The binder covered a mostly helical surface of the target, a bacterial protein described only as a domain-containing protein. On this surface, an acidic loop and several charged and small polar side chains surrounded a tryptophan and a few aliphatic residues. All structures and changes in binding described here came from computation, and none was measured.

Target sequence: MEKEIVSEIIEMAWDDQTSFNQIEKLHGISEKNVIKLMRRELKPSSFKIWRKRVSGRVSKHENLKNDNG

Starting binder sequence: SSVFMRFMKEFALLFAEGALRRDSIREAAEKVGDEEVKKLAEEVLSKERVTLGDLRNLLKQLVKLSGEGVEFKSPADVVNFIADIYEELLREAQ

Predicted structure:
Amino acid sequence: MEKEIVSEIIEMAWDDQTSFNQIEKLHGISEKNVIKLMRRELKPSSFKIWRKRVSGRVSKHENLKNDNG
Amino acid sequence: SSVFMRFMKEFALLFAEGALRRDSIREAAEKVGDEEVKKLAEEVLSKERVTLGDLRNLLKQLVKLSGEGVEFKSPADVVNFIADIYEELLREAQ
């Protein structure tokens, strides 16, 4: 994966309002693989902070918001 | 310590503990109390969205204002630095 694309995925993953679905639509990378990328690219402490912030956040899981209508 | 480091300590504490990026910037700037820091923060906060790129640019401006030598060449550099500051704050609190 190109360095520029990796950087863009990291920026999108850290954005408070960008969902995993939006990342997949733009870059073709699943939520599972975004998490793997973040674990690889970030220091362990940064990854823990990111996972805590992402966990349960409705804006990151667009389908949960839309499915519950 | 420099206005950059004072801002980073307040920001990292709030952000790492789950506050939204926008709220973390606003409160950190207010707690530092420096007028130039407040002006730079308000400029960023006027945007509809505050991206990680916007945060990176703000931090680069604060580094420049303070004469610090820290570089943020990628988004990972920003978030790794935040985590380093947060871990140091936790160690100092023990």

At the outset, binder residues F15, L52 and V79 lay against target W14. Binder L20 and R21 met the acidic loop at target D16, while binder R49 paired with target D15. The binder's fifth helix ran from target S7 and E11 across to K43, S45 and S46. Each round mutated the working design, the best found up to that point, and was compared with it.

In round 1, F15->M + P75->L was predicted to be strongly advantageous. Methionine, in the first helix, preserved the phenylalanine's contacts with target W14 and R53, including the backbone hydrogen bond to R53. Leucine, in the fifth helix, stayed against target E11 but gave up the proline's contact with S7. Elsewhere, binder L52 reached target I10 and binder Y86 reached target I49. This extra nonpolar contact may have helped, although neither mutation could be credited alone. The pair entered the working design.

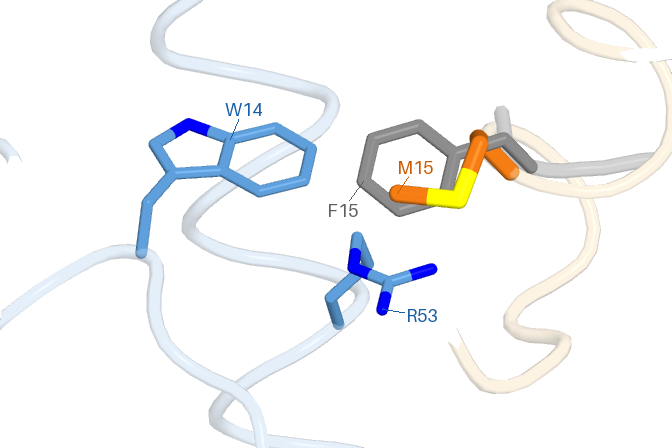
F15->M is shown with target W14 and R53, with the old side chain in gray, the new one in orange and target residues in blue. The close-ups each come from a single predicted structure, whose polar contacts are dashed; the text goes by what most predictions agree on, which may be fewer bonds.

Round 2, M15->R + A83->V, was heavily disfavored by the calculation. The complex could not be modelled reliably, so the new contacts were unknown. Arginine would have brought a positive charge beside target R53, where methionine had offered a neutral surface. Branched valine may have crowded target S45 and S46, which the alanine in the fifth helix had touched.

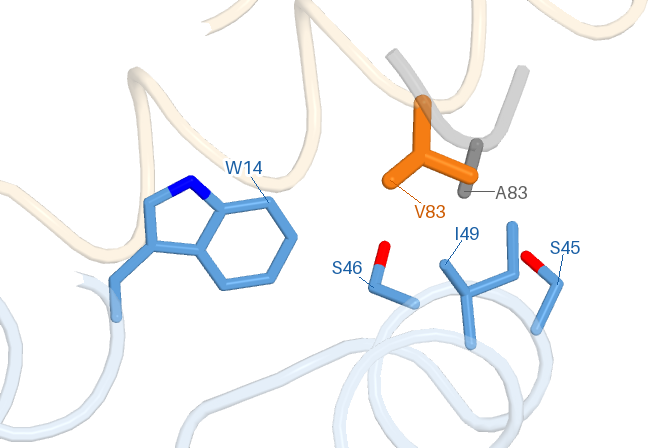
A83->V is shown with target W14, S45, S46 and I49.

With L20->S + V79->S in round 3, predicted binding was sharply reduced, and no dependable binding arrangement emerged. Loop residue L20 had rested against target D16, and V79 against target W14 and L42. Both serines removed nonpolar surface, but this round could not show which loss mattered.

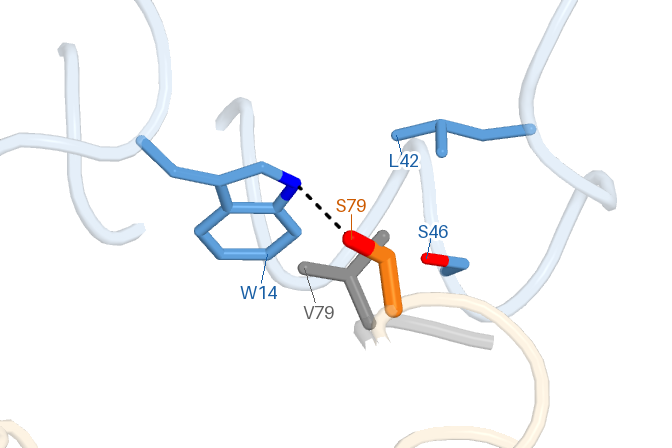
V79->S is shown with target W14, L42 and S46.

Round 4 combined L20->D + L52->I + L75->F and was computed to be very unfavorable. The aspartate only grazed target D16, whose charge it shared. In the fourth helix, isoleucine kept contact with target E11 and reached D15, but lost the leucine's hold on I10 and W14. F75 added W14 to its E11 contact. Hydrogen bonds from binder R21 to target W14 and D16, and from binder G53 to target E11, disappeared, suggesting that the disturbance spread beyond the mutated sites.

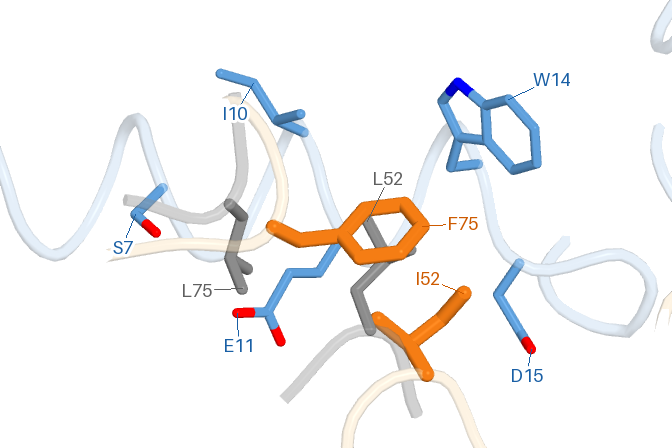
L52->I + L75->F is shown with target S7, I10, E11, W14 and D15.

A16->L + D84->N, in round 5, was predicted to be severely damaging and left the binder's placement uncertain. A16, in the first helix, had sat against target I49, perhaps with little room for leucine. D84, in the fifth helix, had formed a salt bridge with target K43, which neutral asparagine could not reproduce despite its similar shape.

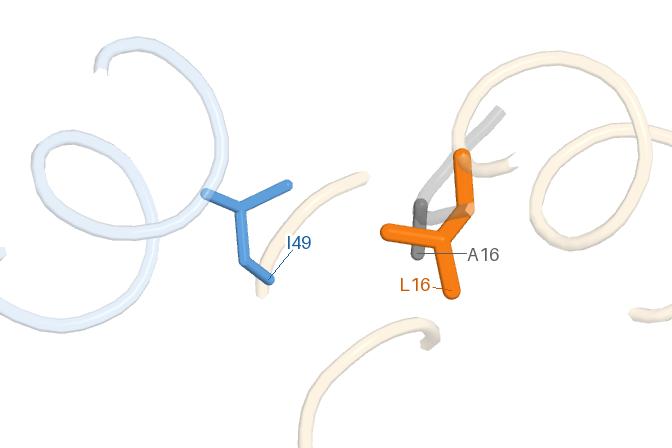
A16->L is shown with target I49.

The calculation strongly disfavored L20->S + D54->S + A83->G in round 6. Serine 20 only brushed target D16 and R53, and glycine 83 traded the alanine's firm contact with target S45 and S46 for a glancing approach to these and I49. Position 54, in the fourth helix, had no lasting target contact before or after. Binder N80 gained contact with target L42. Serine at 20 had also appeared in round 3, making it a suspect, though not a proven cause.

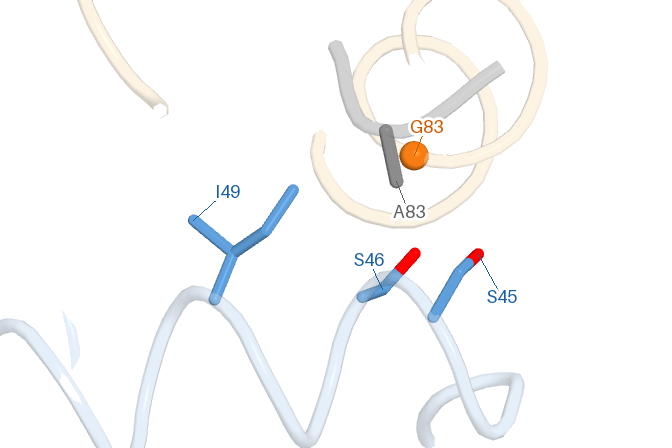
A83->G is shown with target S45, S46 and I49.

Round 7 introduced L20->Q + R49->L + D84->G, and predicted binding was greatly reduced. No trustworthy model of the complex resulted. Besides replacing the leucine beside target D16, these mutations removed charged partners at separate sites. Binder loop residue R49 had formed a salt bridge with target D15 and a hydrogen bond with T18, while binder D84 had paired with target K43. Neither leucine nor glycine could supply such interactions.

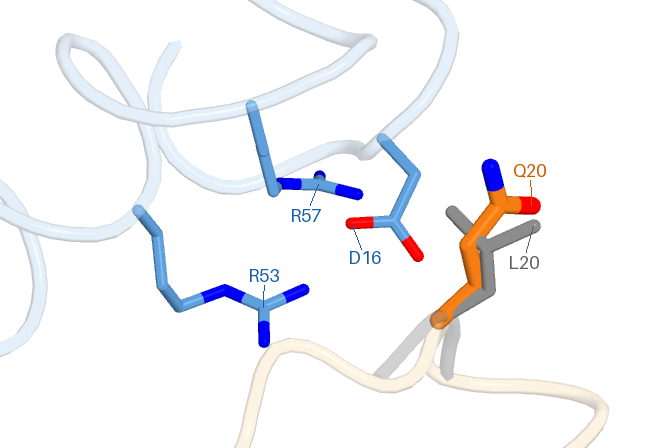
L20->Q is shown with target D16, R53 and R57, with the variant superimposed on the earlier design's pose.

In round 8, L20->K + R21->K was computed to be favorable. K20 lay against target D16 as leucine had. K21, in the second helix, retained the arginine's hydrogen bonds to the target W14 backbone and to D16, and added a salt bridge with D16. Binder T51 gained a hydrogen bond to target E11, while binder L52 lost target I10. Lysine's long hydrocarbon stem and positive tip plausibly suited the acidic loop. Both mutations were carried forward.

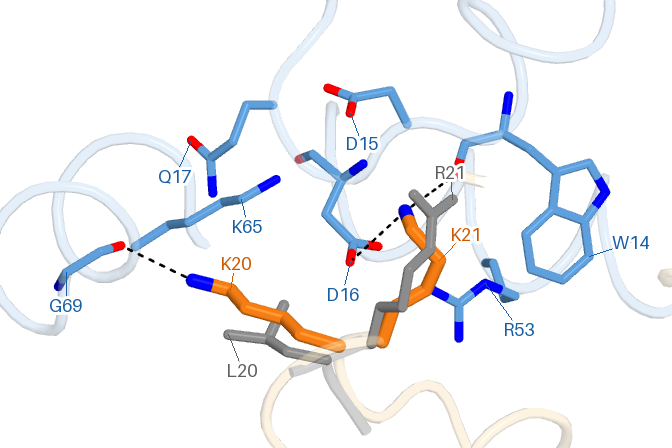
L20->K + R21->K is shown with target W14, D15, D16, Q17, R53, K65 and G69.

A19->V + V79->S + A83->G was predicted to be tolerated in round 9, with essentially no change. Loop position 19 kept its hydrogen bond to target R53, which used the binder backbone and so needed no particular side chain. S79 lost target L42 but hydrogen-bonded to W14 and kept its backbone bond to S46. G83 replaced the alanine's contacts with a backbone hydrogen bond to target S45. Binder N80 gained target L42 and lost its bond to S46. Serine 79 and glycine 83 were therefore acceptable in this setting, which strengthened the suspicion about serine 20. The working design stayed as it was.

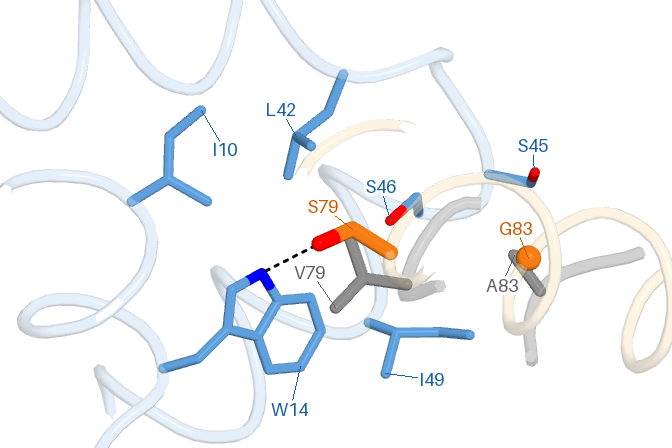
V79->S + A83->G is shown with target I10, W14, L42, S45, S46 and I49.

Round 10, G53->A + V79->R + E87->M, was predicted to be highly damaging, and the binder could not be placed with confidence. G53, in the fourth helix, had made a backbone hydrogen bond to target E11, and E87, in the fifth, had rested on target S45. Forcing a long, charged arginine into the valine's place beside target W14 and L42 was a plausible cause, but the other mutations could also have contributed.

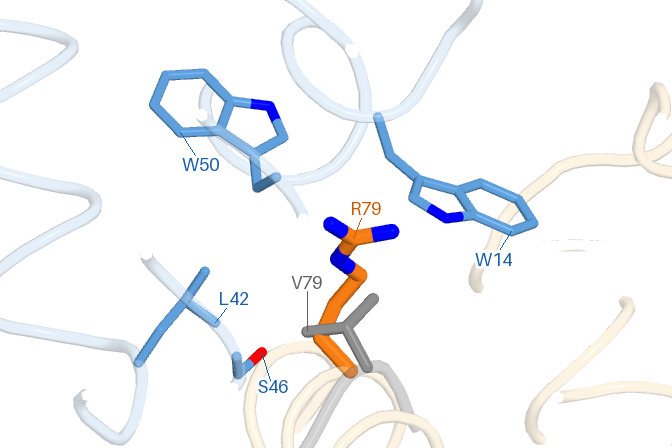
V79->R is shown with target W14, L42, S46 and W50.

Predicted binding was virtually unchanged by K38->L + S74->T in round 11. Neither position 38, in the third helix, nor position 74, in a loop, engaged the target consistently before or after mutation, which probably explained the indifference. The pair was not retained.

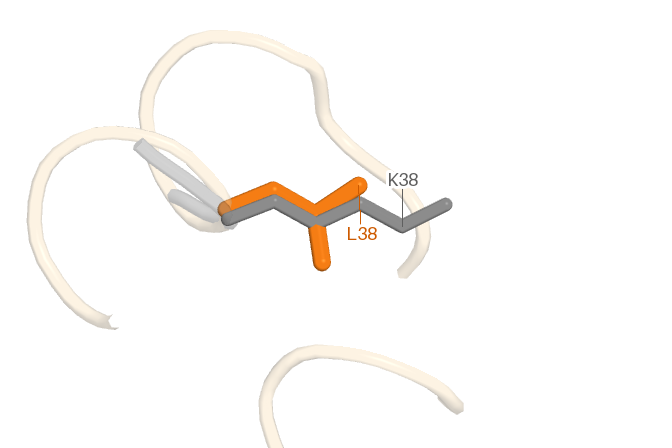
K38->L is shown, with no target residue near enough to be drawn.

In round 12, L52->W + N80->E was computed to be deeply unfavorable and gave no reliable complex. The much larger tryptophan may not have fitted where leucine met target E11 and W14. In the fifth helix, N80 had hydrogen-bonded to target S46 and the K43 backbone. Glutamate was longer and lacked the amide group that could donate such bonds.

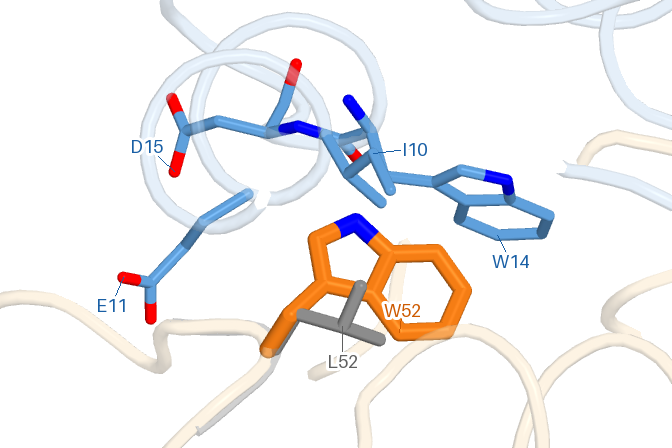
L52->W is shown with target I10, E11, W14 and D15, with the variant superimposed on the earlier design's pose.

Round 13 brought L52->Q + V79->L + E87->D, which the calculation disfavored by a wide margin. Q52 stayed against target E11 but exchanged nonpolar contact with W14 for a hydrogen bond to its backbone. L79 kept the valine's contacts, D87 hydrogen-bonded to target S45, and binder L75 reached target I10. However, binder K21 lost its salt bridge with target D16, and binder T51 and G53 lost their bonds to target E11. As in round 4, replacing L52 coincided with a loosening of the surrounding polar network.

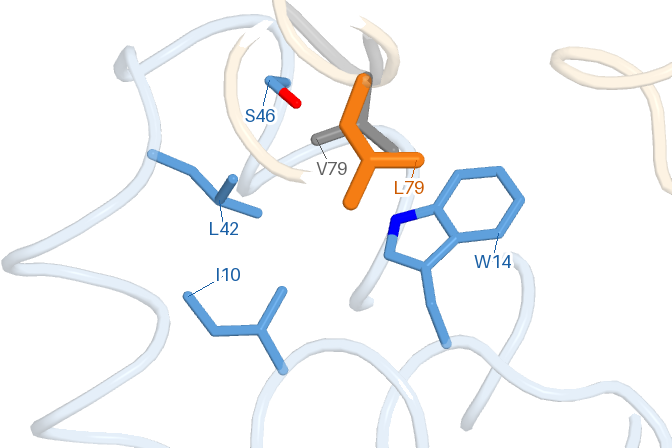
V79->L is shown with target I10, W14, L42 and S46.

G18->S + A83->Q, in round 14, greatly reduced predicted binding and left the binding geometry unresolved. G18 had only skimmed target R53, although its flexibility may have helped shape the binder loop. Glutamine at 83, like valine earlier, demanded more room than alanine against target S45 and S46.

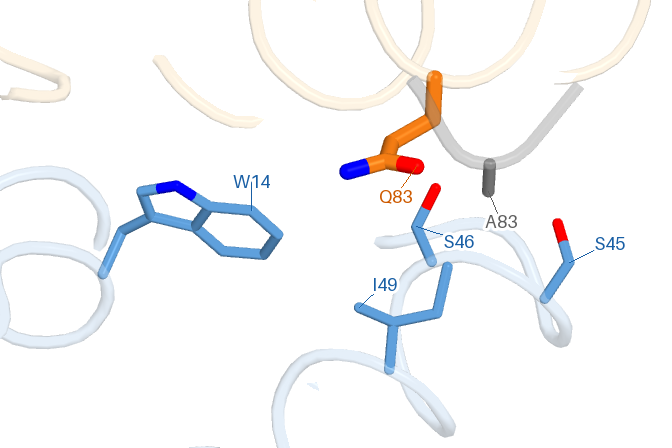
A83->Q is shown with target W14, S45, S46 and I49.

In round 15, K20->H + V50->R was computed to be unfavorable, though less so than the earlier losses. Histidine kept contact with target D16 and added a hydrogen bond to R57. Loop position 50 remained marginal, with arginine brushing target G69 as well as D15. Binder T51 lost its bond to target E11. That loss, or the weaker positive character of histidine, may have outweighed the new bond, but the contacts gave no clear explanation.

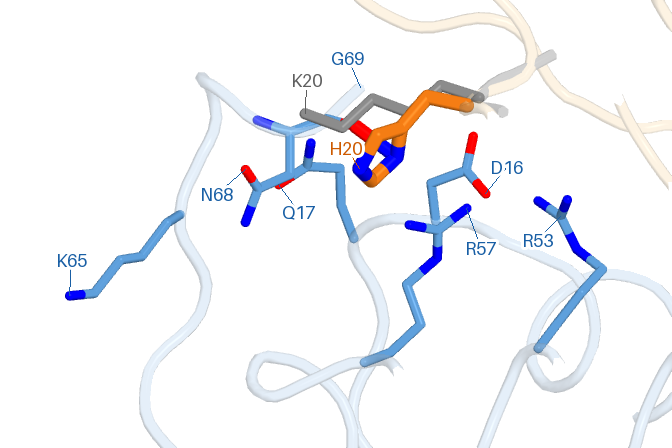
K20->H is shown with target D16, Q17, R53, R57, K65, N68 and G69.

Round 16, M15->F + K21->M + V79->A, was predicted to be advantageous and became the working design. The restored phenylalanine made the same contacts with target W14 and R53 as methionine. M21 kept the backbone hydrogen bond to target D16 but lost the salt bridge and the bond to W14. A79 held target W14 and S46 while releasing L42. Binder L52 also lost contact with target E11, and binder N80 its bond to target S46. These losses did not explain the gain, but they indicated that the salt bridge at 21 was dispensable here.

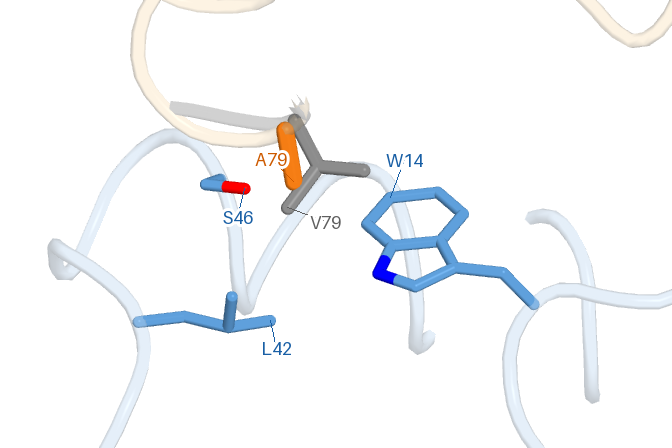
V79->A is shown with target W14, L42 and S46, with the old binder superimposed on the new pose.

The round 16 design was the best overall, with a confidently modelled interface and predicted binding far better than at the start. Its net mutations were L20->K + R21->M + P75->L + V79->A.

Final binder sequence: SSVFMRFMKEFALLFAEGAKMRDSIREAAEKVGDEEVKKLAEEVLSKERVTLGDLRNLLKQLVKLSGEGVEFKSLADVANFIADIYEELLREAQ

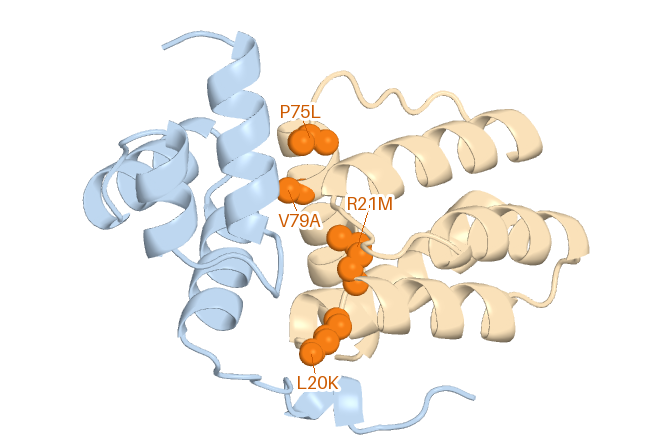
The whole final complex is shown with the target in pale blue, the binder in pale orange and side chains that differ from the start as orange spheres.

For this target, the predictions favored a nonpolar surround for W14, supplied by phenylalanine or methionine at binder position 15, leucine at 52 and a compact residue at 79, with alanine in the best design. Small residues at binder positions 16 and 83 suited the close approach to target I49, S45 and S46. Along the acidic loop, the favored design placed K20 against target D16 and R49 against target D15, while position 21 could work through its backbone. Binder T51, G53 and L75 engaged target E11, and binder N80 and D84 held target K43.

The calculations disfavored combinations that enlarged positions 16, 79 or 83, replaced L52, put arginine at 15, placed serine, aspartate, glutamine or histidine at 20, or removed the charges at 49 and 84. Because every mutation came with others, these preferences remained inferences from combinations rather than effects of single residues.